User: The target is a response regulator from Anaerolineales.

Target sequence: MSLNTQSTILIVEDDPVIRGIIELNLVDEGYDVLSAEDGLEGVRAATEKQPGIILMDMRLPNITGWEATRRLKARRETSSIPIIALTAQSTSKDLRRCFDAGCDAFMTKPIQFAQLFTKIEMLLNRSANLIE

Starting nanobody, numbered sequentially along the chain: EVQLVESGGGLVQPGGSLRLSCAASGRTSSISQVGWFRQAPGQEREFVALIQIGSGSTDYSDSAKGRFTISRDNAKNTVYLQMNSLKPEDTGVYFCAAFTDIEEGLFYWGQGTQVTVSS

A model of the two together, with the target as the first chain:
């Protein structure tokens, strides 16, 4: 039986404490969760596993989350996957980088999980509405 | 939610002009910025122009300055990109994008309209 990738969330975050906190909260909310520890692993996982949505920390080792997002949005097989950017600050420069990379939403850390769940559901619903 | 629909693309010869439209529907009062971006095959998305809906302030990429003009018609919830003096390098899919505000933190992307500049 195929996994339900529409409810699967990929977390790309190199800090194991932050990654664990995000994973726990998402699992408690009822999502299936995949994790990646750097930008290249994130691109690979998104391509191979086709998650319903990606939470992308923008500061990552190897390639940045901005570059990882840009790559995913440039390729047809992954460009439709919604990406929420996780950033340390909400500056106008960061907002412009989100536009340039093709982000679907952004959120500053520390994460307010009630707001995160709302954004996830809005973005997942956006994808479902294209079918109806 | 907000839906964005681009139109106005097509095939044009070098030196020609096109006017792209981005029509917004849905919860449009929450939108603070609208921009145009473009992508050629095998290349990354590139910023073209951005307009602040409230103030009307605009920003342009170096390649767009002097040739392209972004404008808005708030009554029609539509943003335009007037493209003059088109070059083959301008060929690509042009996307309209909108941003809510920092608190809501949402981006909306259109599906794009093809612009092809060739002789």
């Amino acid at each position: 039986m195929s996994l339900n990738t529409q409810s699967t969330i990929l977390i790309v975050e190199d800090d194991p404490v932050i990654r664990g906190i995000i994973e726990l909260n998402l699992v408690d909310e009822g999502y299936d969760v995949l994790s990646a520890e750097d930008g290249l692993e994130g691109v690979r996982a998104a391509t191979e596993k086709q998650p319903g949505i990606i939470l992308m920390d923008m500061r990552l080792p190897n390639i940045t989350g901005w570059e990882a997002t840009r790559r995913l949005k440039a390729r047809r097989e992954t460009s439709s996957i919604p990406i929420i950017a996780l950033t340390a600050q909400s500056t106008s420069k960061d907002l412009r980088r989100c536009f340039d990379a093709g982000c679907d939403a952004f959120m500053t850390k520390p994460i307010q999980f009630a707001q995160l769940f709302t954004k996830i559901e809005m973005l997942l619903n956006r994808s479902a509405n294209l079918i109806e | 939610e907000v839906q964005l629909v681009e139109s106005g693309g097509g095939l044009v010869q070098p030196g020609g002009s096109l006017r792209l439209s981005c029509a917004a529907s849905g919860r449009t009062s929450s939108i603070s910025q609208v921009g145009w971006f473009r992508q050629a095959p095998g290349q990354e998305r590139e910023f073209v122009a951005l307009i602040q809906i409230g103030s009307g302030s605009t920003d342009y990429s170096d390649s767009a300055k002097g040739r392209f003009t972004i404008s808005r018609d708030n009554a029609k919830n539509t943003v335009y990109l007037q493209m003059n003096s088109l070059k083959p390098e301008d060929t690509g899919v042009y996307f309209c994008a909108a941003f809510t505000d920092i608190e809501e933190g949402l981006f909306y992307w259109g599906q794009g309209t093809q612009v092809t500049v060739s002789s």

Advisor: Every structure and outcome here is a computed prediction, not a laboratory measurement.

User: Does the binder edit Phe99Tyr strengthen or weaken the complex?

Advisor: It is predicted to weaken it greatly, so the starting design remains the parent. In CDR3, binder Phe99 rests against target Leu95, Phe99 and Phe106. Tyrosine adds a hydroxyl and loses the Phe106 contact, though that alone may not explain the drop.

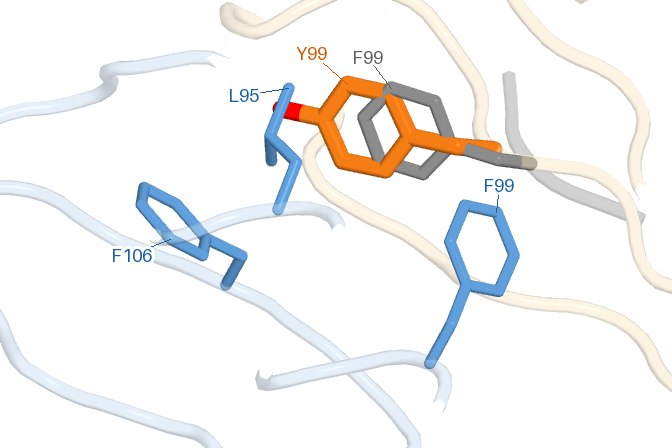
Phe99Tyr, with the old side chain gray, the new one orange, and target Leu95, Phe99 and Phe106 blue. Only one of the repeated predictions is pictured each time, with dashes for its possible hydrogen bonds; the discussion ignores those that don't recur across predictions.

User: Is binding gained or reduced with Ile102Thr and Tyr108Phe?

Advisor: Predicted binding is sharply reduced, and neither CDR3 edit is kept. Binder Ile102 touches target Ser90, Leu95 and Phe106, whereas the smaller, polar threonine reaches only Ser90. Either ring at 108 lies against target Arg126. Lost hydrophobic contact is a plausible cause, but the edits' effects cannot be separated.

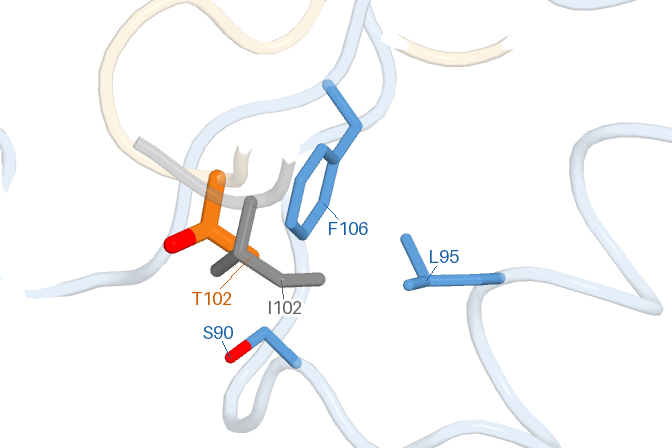
Ile102Thr beside target Ser90, Leu95 and Phe106.

User: What does Ala97Gly do to binding?

Advisor: It strengthens modelled binding, and this variant becomes the parent. At the base of CDR3, alanine presses on target Phe99, which glycine only grazes. Binder framework residue Phe37 gains contact with target Asp100, so removing the methyl group may let the surrounding surfaces settle together.

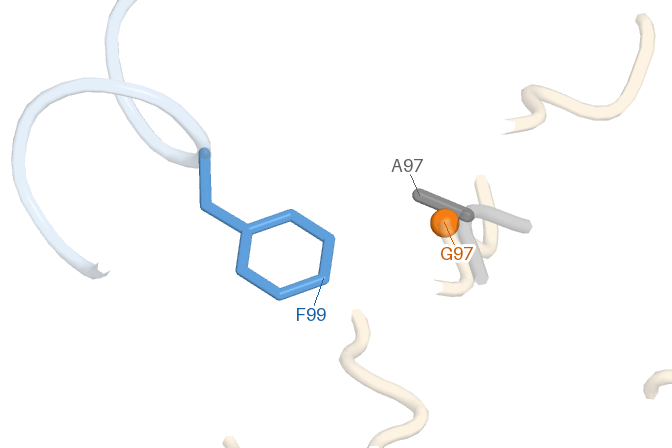
Ala97Gly beside target Phe99.

User: What happens to affinity when Gly105Thr is introduced?

Advisor: Predicted affinity falls steeply, so glycine stays. This CDR3 residue forms a backbone-to-backbone hydrogen bond with target Phe106. The variant cannot be placed reliably on the target, leaving its contacts unknown, but a branched side chain could hinder that close backbone approach.

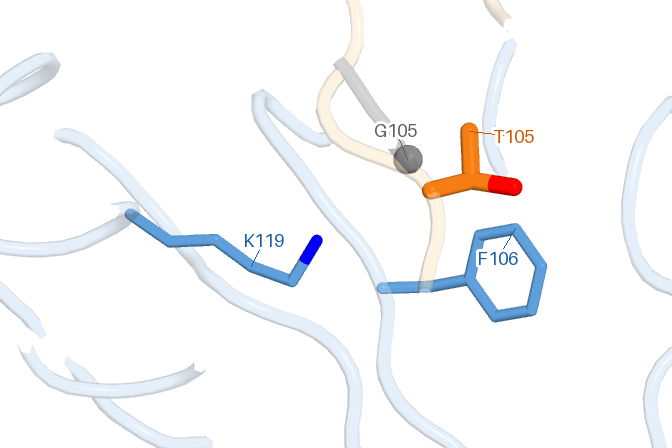
Gly105Thr with target Phe106 and Lys119.

User: Would Phe107Tyr be a step backward?

Advisor: No, it is a predicted step forward and joins the parent. Both CDR3 residues nestle against target Cys98, Phe99, Cys103, Asp104 and Ala105, with backbone hydrogen bonds to Asp104 and Arg126. Tyrosine gives up packing with target Leu95 and Phe106 but hydrogen-bonds to the Leu95 backbone, while binder Ile102 gains contact with Leu95. The hydroxyl probably helps by anchoring the ring.

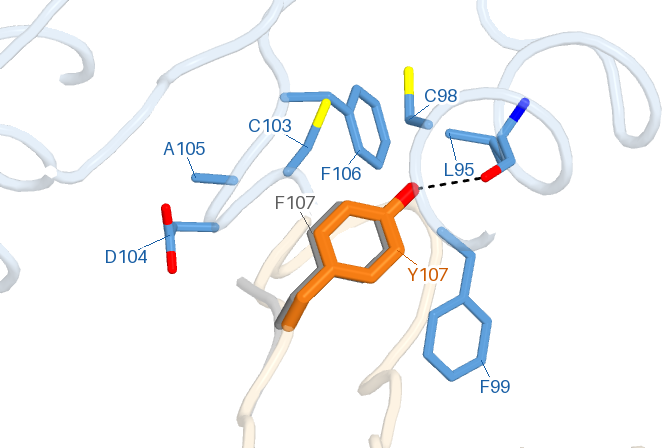
Phe107Tyr among target Leu95, Cys98, Phe99 and Asp104.

User: Do Leu106Gly and Tyr108His strengthen or weaken the complex?

Advisor: They weaken the modelled complex severely and are dropped. In the parent's CDR3, Leu106 meets target Met122 and Tyr108 meets target Arg126. No dependable arrangement emerges for the variant. Both edits shrink a contacting side chain, and glycine may also loosen the loop, so either could be responsible.

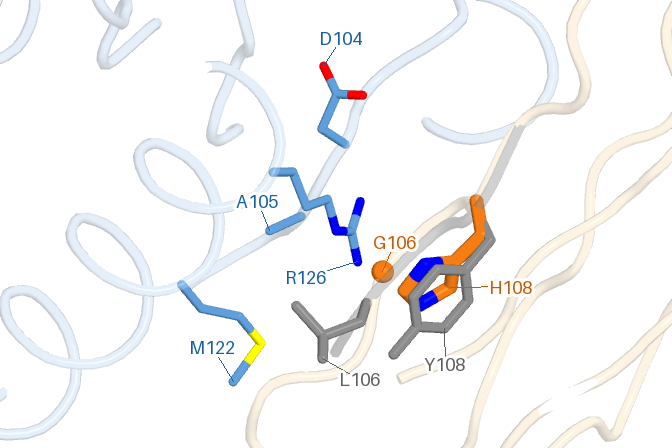
Leu106Gly and Tyr108His, overlaid on the parent's pose, near target Met122 and Arg126.

User: Is binding gained or reduced with Leu50Asp and Tyr107Met?

Advisor: It is greatly reduced in the prediction, so the parent stands. In CDR2, aspartate trades leucine's contact with target Phe99 for a salt bridge to target Arg96, and binder Gln33 now touches that phenylalanine. Methionine preserves tyrosine's packing partners but loses the hydrogen bond to target Leu95. The new contacts apparently cannot offset one or both losses.

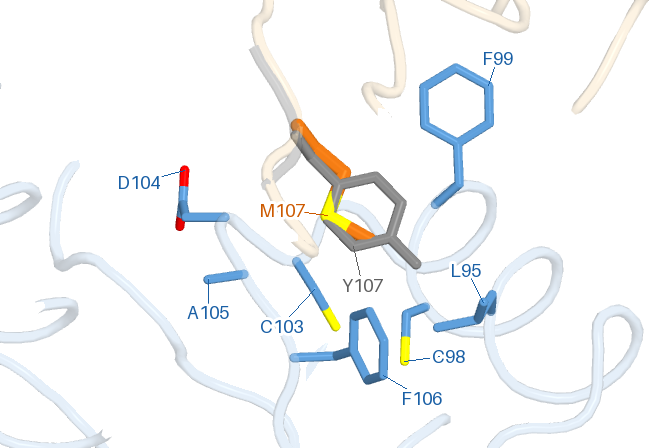
Tyr107Met among target Leu95, Cys98, Phe99 and Asp104.

User: What do Asp59Tyr and Ile102Thr do to binding?

Advisor: They are expected to weaken it greatly, and neither is retained. Tyrosine at 59 removes CDR2's salt bridge to target Arg96 and finds no stable partner. Threonine at 102 keeps target Leu95 but loses Phe106. Elsewhere, binder Glu1, Gln39 and Phe99 lose their respective contacts with target Arg126, Ala74 and Phe106. Ile102Thr again accompanies a setback, but its own share is unknown.

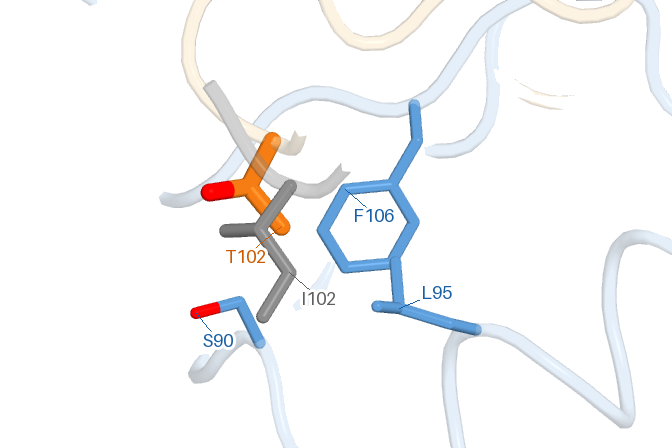
Ile102Thr with target Ser90, Leu95 and Phe106.

User: What happens to affinity with Gly97Arg and Leu106Phe?

Advisor: Computed affinity drops sharply, leaving the parent unchanged. Where glycine hardly reaches the target, arginine touches its Phe99 and Gly102 and hydrogen-bonds to the backbones of Cys98, Phe99 and Cys103. Phenylalanine adds target Ala105, Lys119 and Leu123 to leucine's Met122 contact. However, binder Gln39 loses its hydrogen bond to target Ala74, and binder Glu44 its packing against target Arg70. The added bulk may shift the nanobody unfavorably despite the richer local contacts.

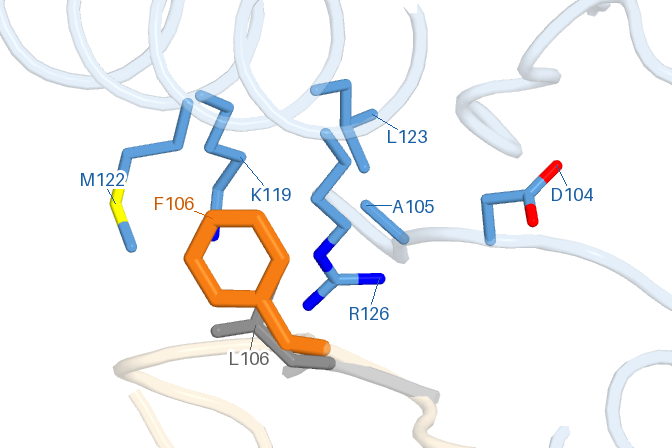
Leu106Phe near target Ala105, Lys119, Met122 and Leu123.

User: Would Tyr107Asp be a step backward?

Advisor: Yes, predicted binding worsens greatly, and tyrosine stays. The variant has no trustworthy bound structure. Aspartate would replace the ring lying against target Cys98 and Phe99 with a short, charged group, probably a poor match for those nonpolar neighbors.

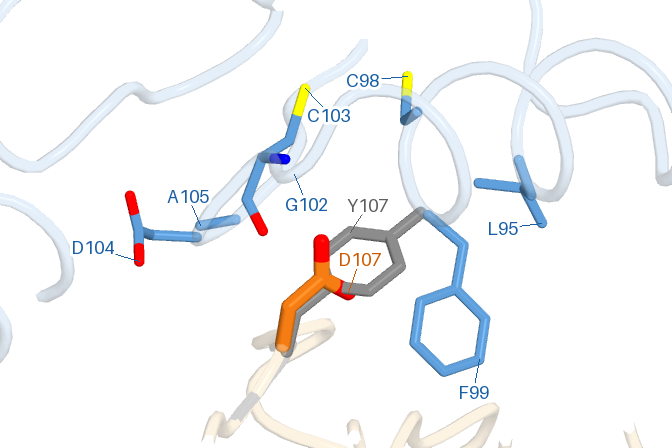
Tyr107Asp, overlaid on the parent's pose, with target Leu95, Cys98, Phe99 and Asp104.

User: Does Tyr107Ile strengthen or weaken the complex?

Advisor: It weakens the predicted complex greatly and is not kept. Isoleucine retains the backbone hydrogen bonds and much of the packing, but loses target Ala105 and the bond to target Leu95. Binder Gln39 also lets go of target Ala74. Hydrophobic character alone seems insufficient without the ring's reach and shape.

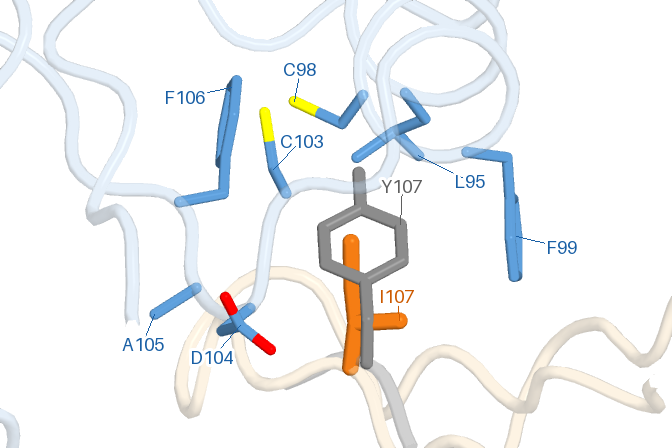
Tyr107Ile among target Leu95, Cys98, Phe99 and Ala105.

User: Is binding gained or reduced with Tyr107His?

Advisor: Modelled binding is much reduced, so the parent remains. The variant's placement is too uncertain to assign contacts. Histidine's smaller, more polar ring may neither fill the space beside target Cys98 and Phe99 nor reach the Leu95 backbone as tyrosine does.

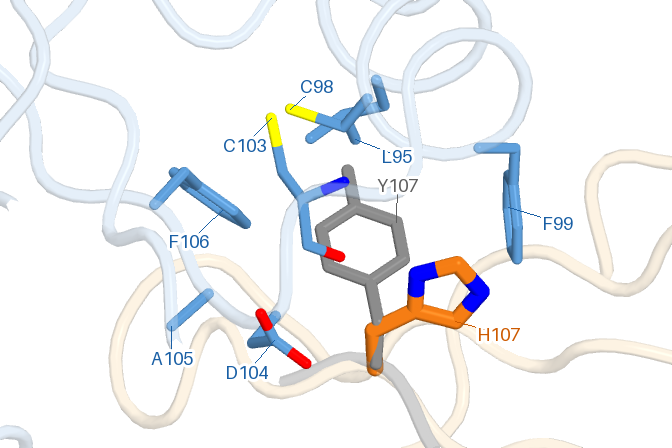
Tyr107His with target Leu95, Cys98, Phe99 and Cys103.

User: What do Gly97Lys and Tyr108Gln do to binding?

Advisor: They severely weaken predicted binding, and both are discarded. No convincing complex is available to explain why. Lysine might crowd target Phe99 where glycine leaves room, while glutamine removes the ring that lies against target Arg126. Either or both could matter.

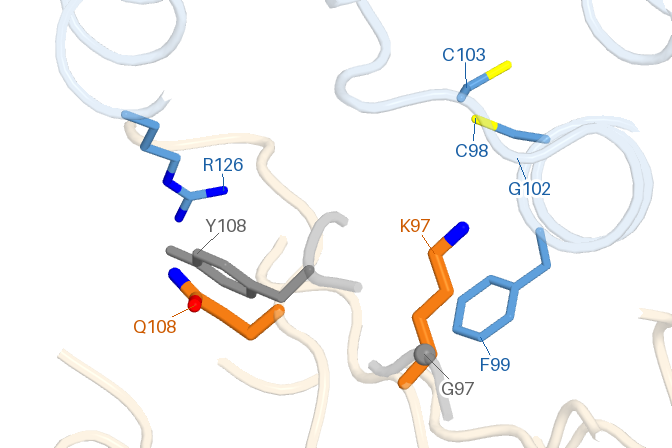
Gly97Lys and Tyr108Gln near target Cys98, Phe99 and Arg126.

User: What happens to affinity when Tyr107Phe and Tyr108Phe are introduced?

Advisor: Expected affinity falls, so both tyrosines stay. The rings keep their packing partners, but the hydrogen bond from 107 to target Leu95 disappears, and binder Phe99 loses target Phe106. This fits a useful hydroxyl at 107, although the edit at 108 may contribute.

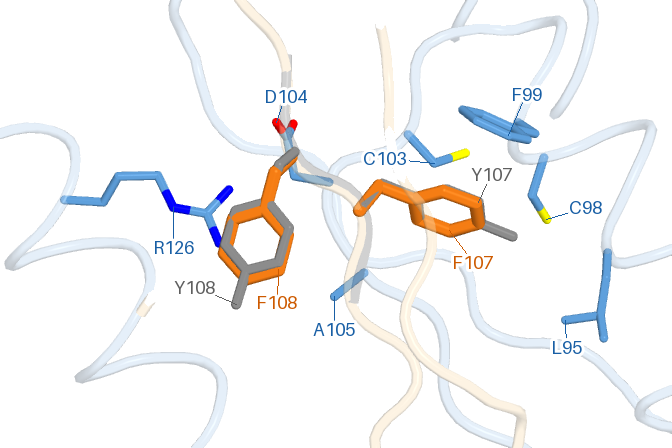
Tyr107Phe and Tyr108Phe with target Leu95, Phe99 and Arg126.

User: Would Phe99Tyr with Leu106Met be a step backward?

Advisor: No, the pair is a predicted advance, and this variant becomes the parent. Tyrosine at 99 again keeps target Leu95 and Phe99 while losing Phe106. Flexible methionine retains target Met122 and also reaches Ala105 and Lys119. Binder Arg45, Leu50 and Ile102 gain contacts with target Gly102, Arg96 and Thr91, respectively, while binder Gln39 loses its bond to target Ala74. Phe99Tyr alone fares badly in the starting design, so methionine may compensate, or the edits already at 97 and 107 may change how tyrosine fits.

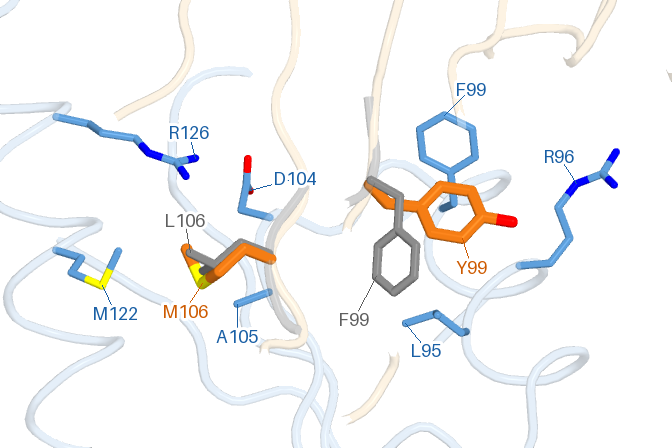
Phe99Tyr and Leu106Met among target Leu95, Phe99, Ala105 and Met122.

User: Does Leu50Ala strengthen or weaken the complex?

Advisor: It does neither appreciably in the prediction, and leucine stays. In CDR2, leucine contacts target Arg96 and Phe99, whereas alanine just brushes Arg96. Binder Tyr99 picks up contact with that arginine, perhaps making up the difference.

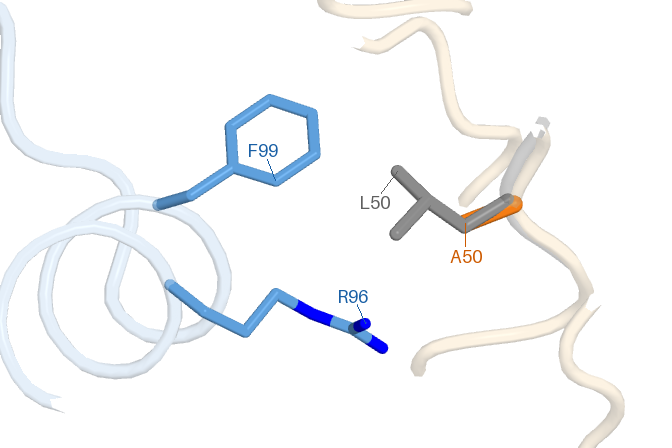
Leu50Ala beside target Arg96 and Phe99.

User: Which design is best overall?

Advisor: The one carrying Ala97Gly, Phe99Tyr, Leu106Met and Phe107Tyr. It is predicted to bind far better than the start, with a confidently modelled interface.

Final sequence: EVQLVESGGGLVQPGGSLRLSCAASGRTSSISQVGWFRQAPGQEREFVALIQIGSGSTDYSDSAKGRFTISRDNAKNTVYLQMNSLKPEDTGVYFCGAYTDIEEGMYYWGQGTQVTVSS

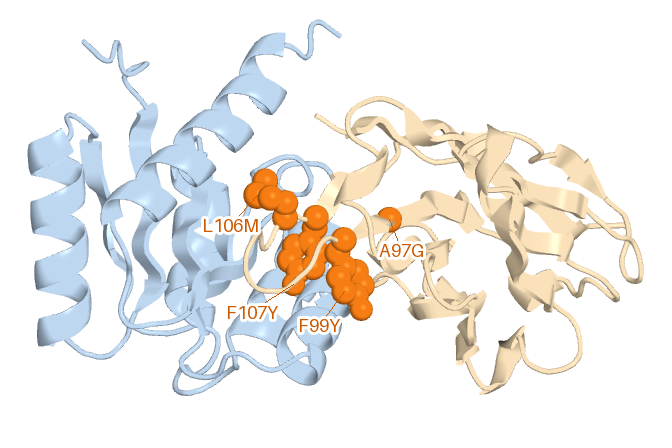
The whole final complex, with the target pale blue, the binder pale orange, and side chains that differ from the start as orange spheres.

User: What does this target want from a binder?

Advisor: The predictions favor a CDR3 that covers the hydrophobic patch around target Leu95, Cys98 and Phe99, while binder residues 105 and 107 pair with the backbone of target Phe106 and Asp104. Tyrosine is preferred at 107, apparently for its ring and its hydrogen bond to target Leu95. Phenylalanine does less well, and aspartate, isoleucine and histidine do far worse.

They also favor glycine at binder positions 97 and 105. Evidence from paired edits, which is less certain, supports isoleucine at 102, methionine at 106 facing target Met122, tyrosine at 108 against target Arg126, and aspartate at 59 opposite target Arg96. Binder position 99 supplies an aromatic ring, with tyrosine's suitability depending on context. Framework Phe37, Phe47 and Trp109 extend the packing and Glu44 pairs with target Arg70, though none is tested by an edit. Binder position 50 tolerates alanine.

The predictions argue against threonine at 105 or losing the large ring at 107 and, more tentatively, against long charged residues at 97, threonine at 102, and glycine or phenylalanine at 106.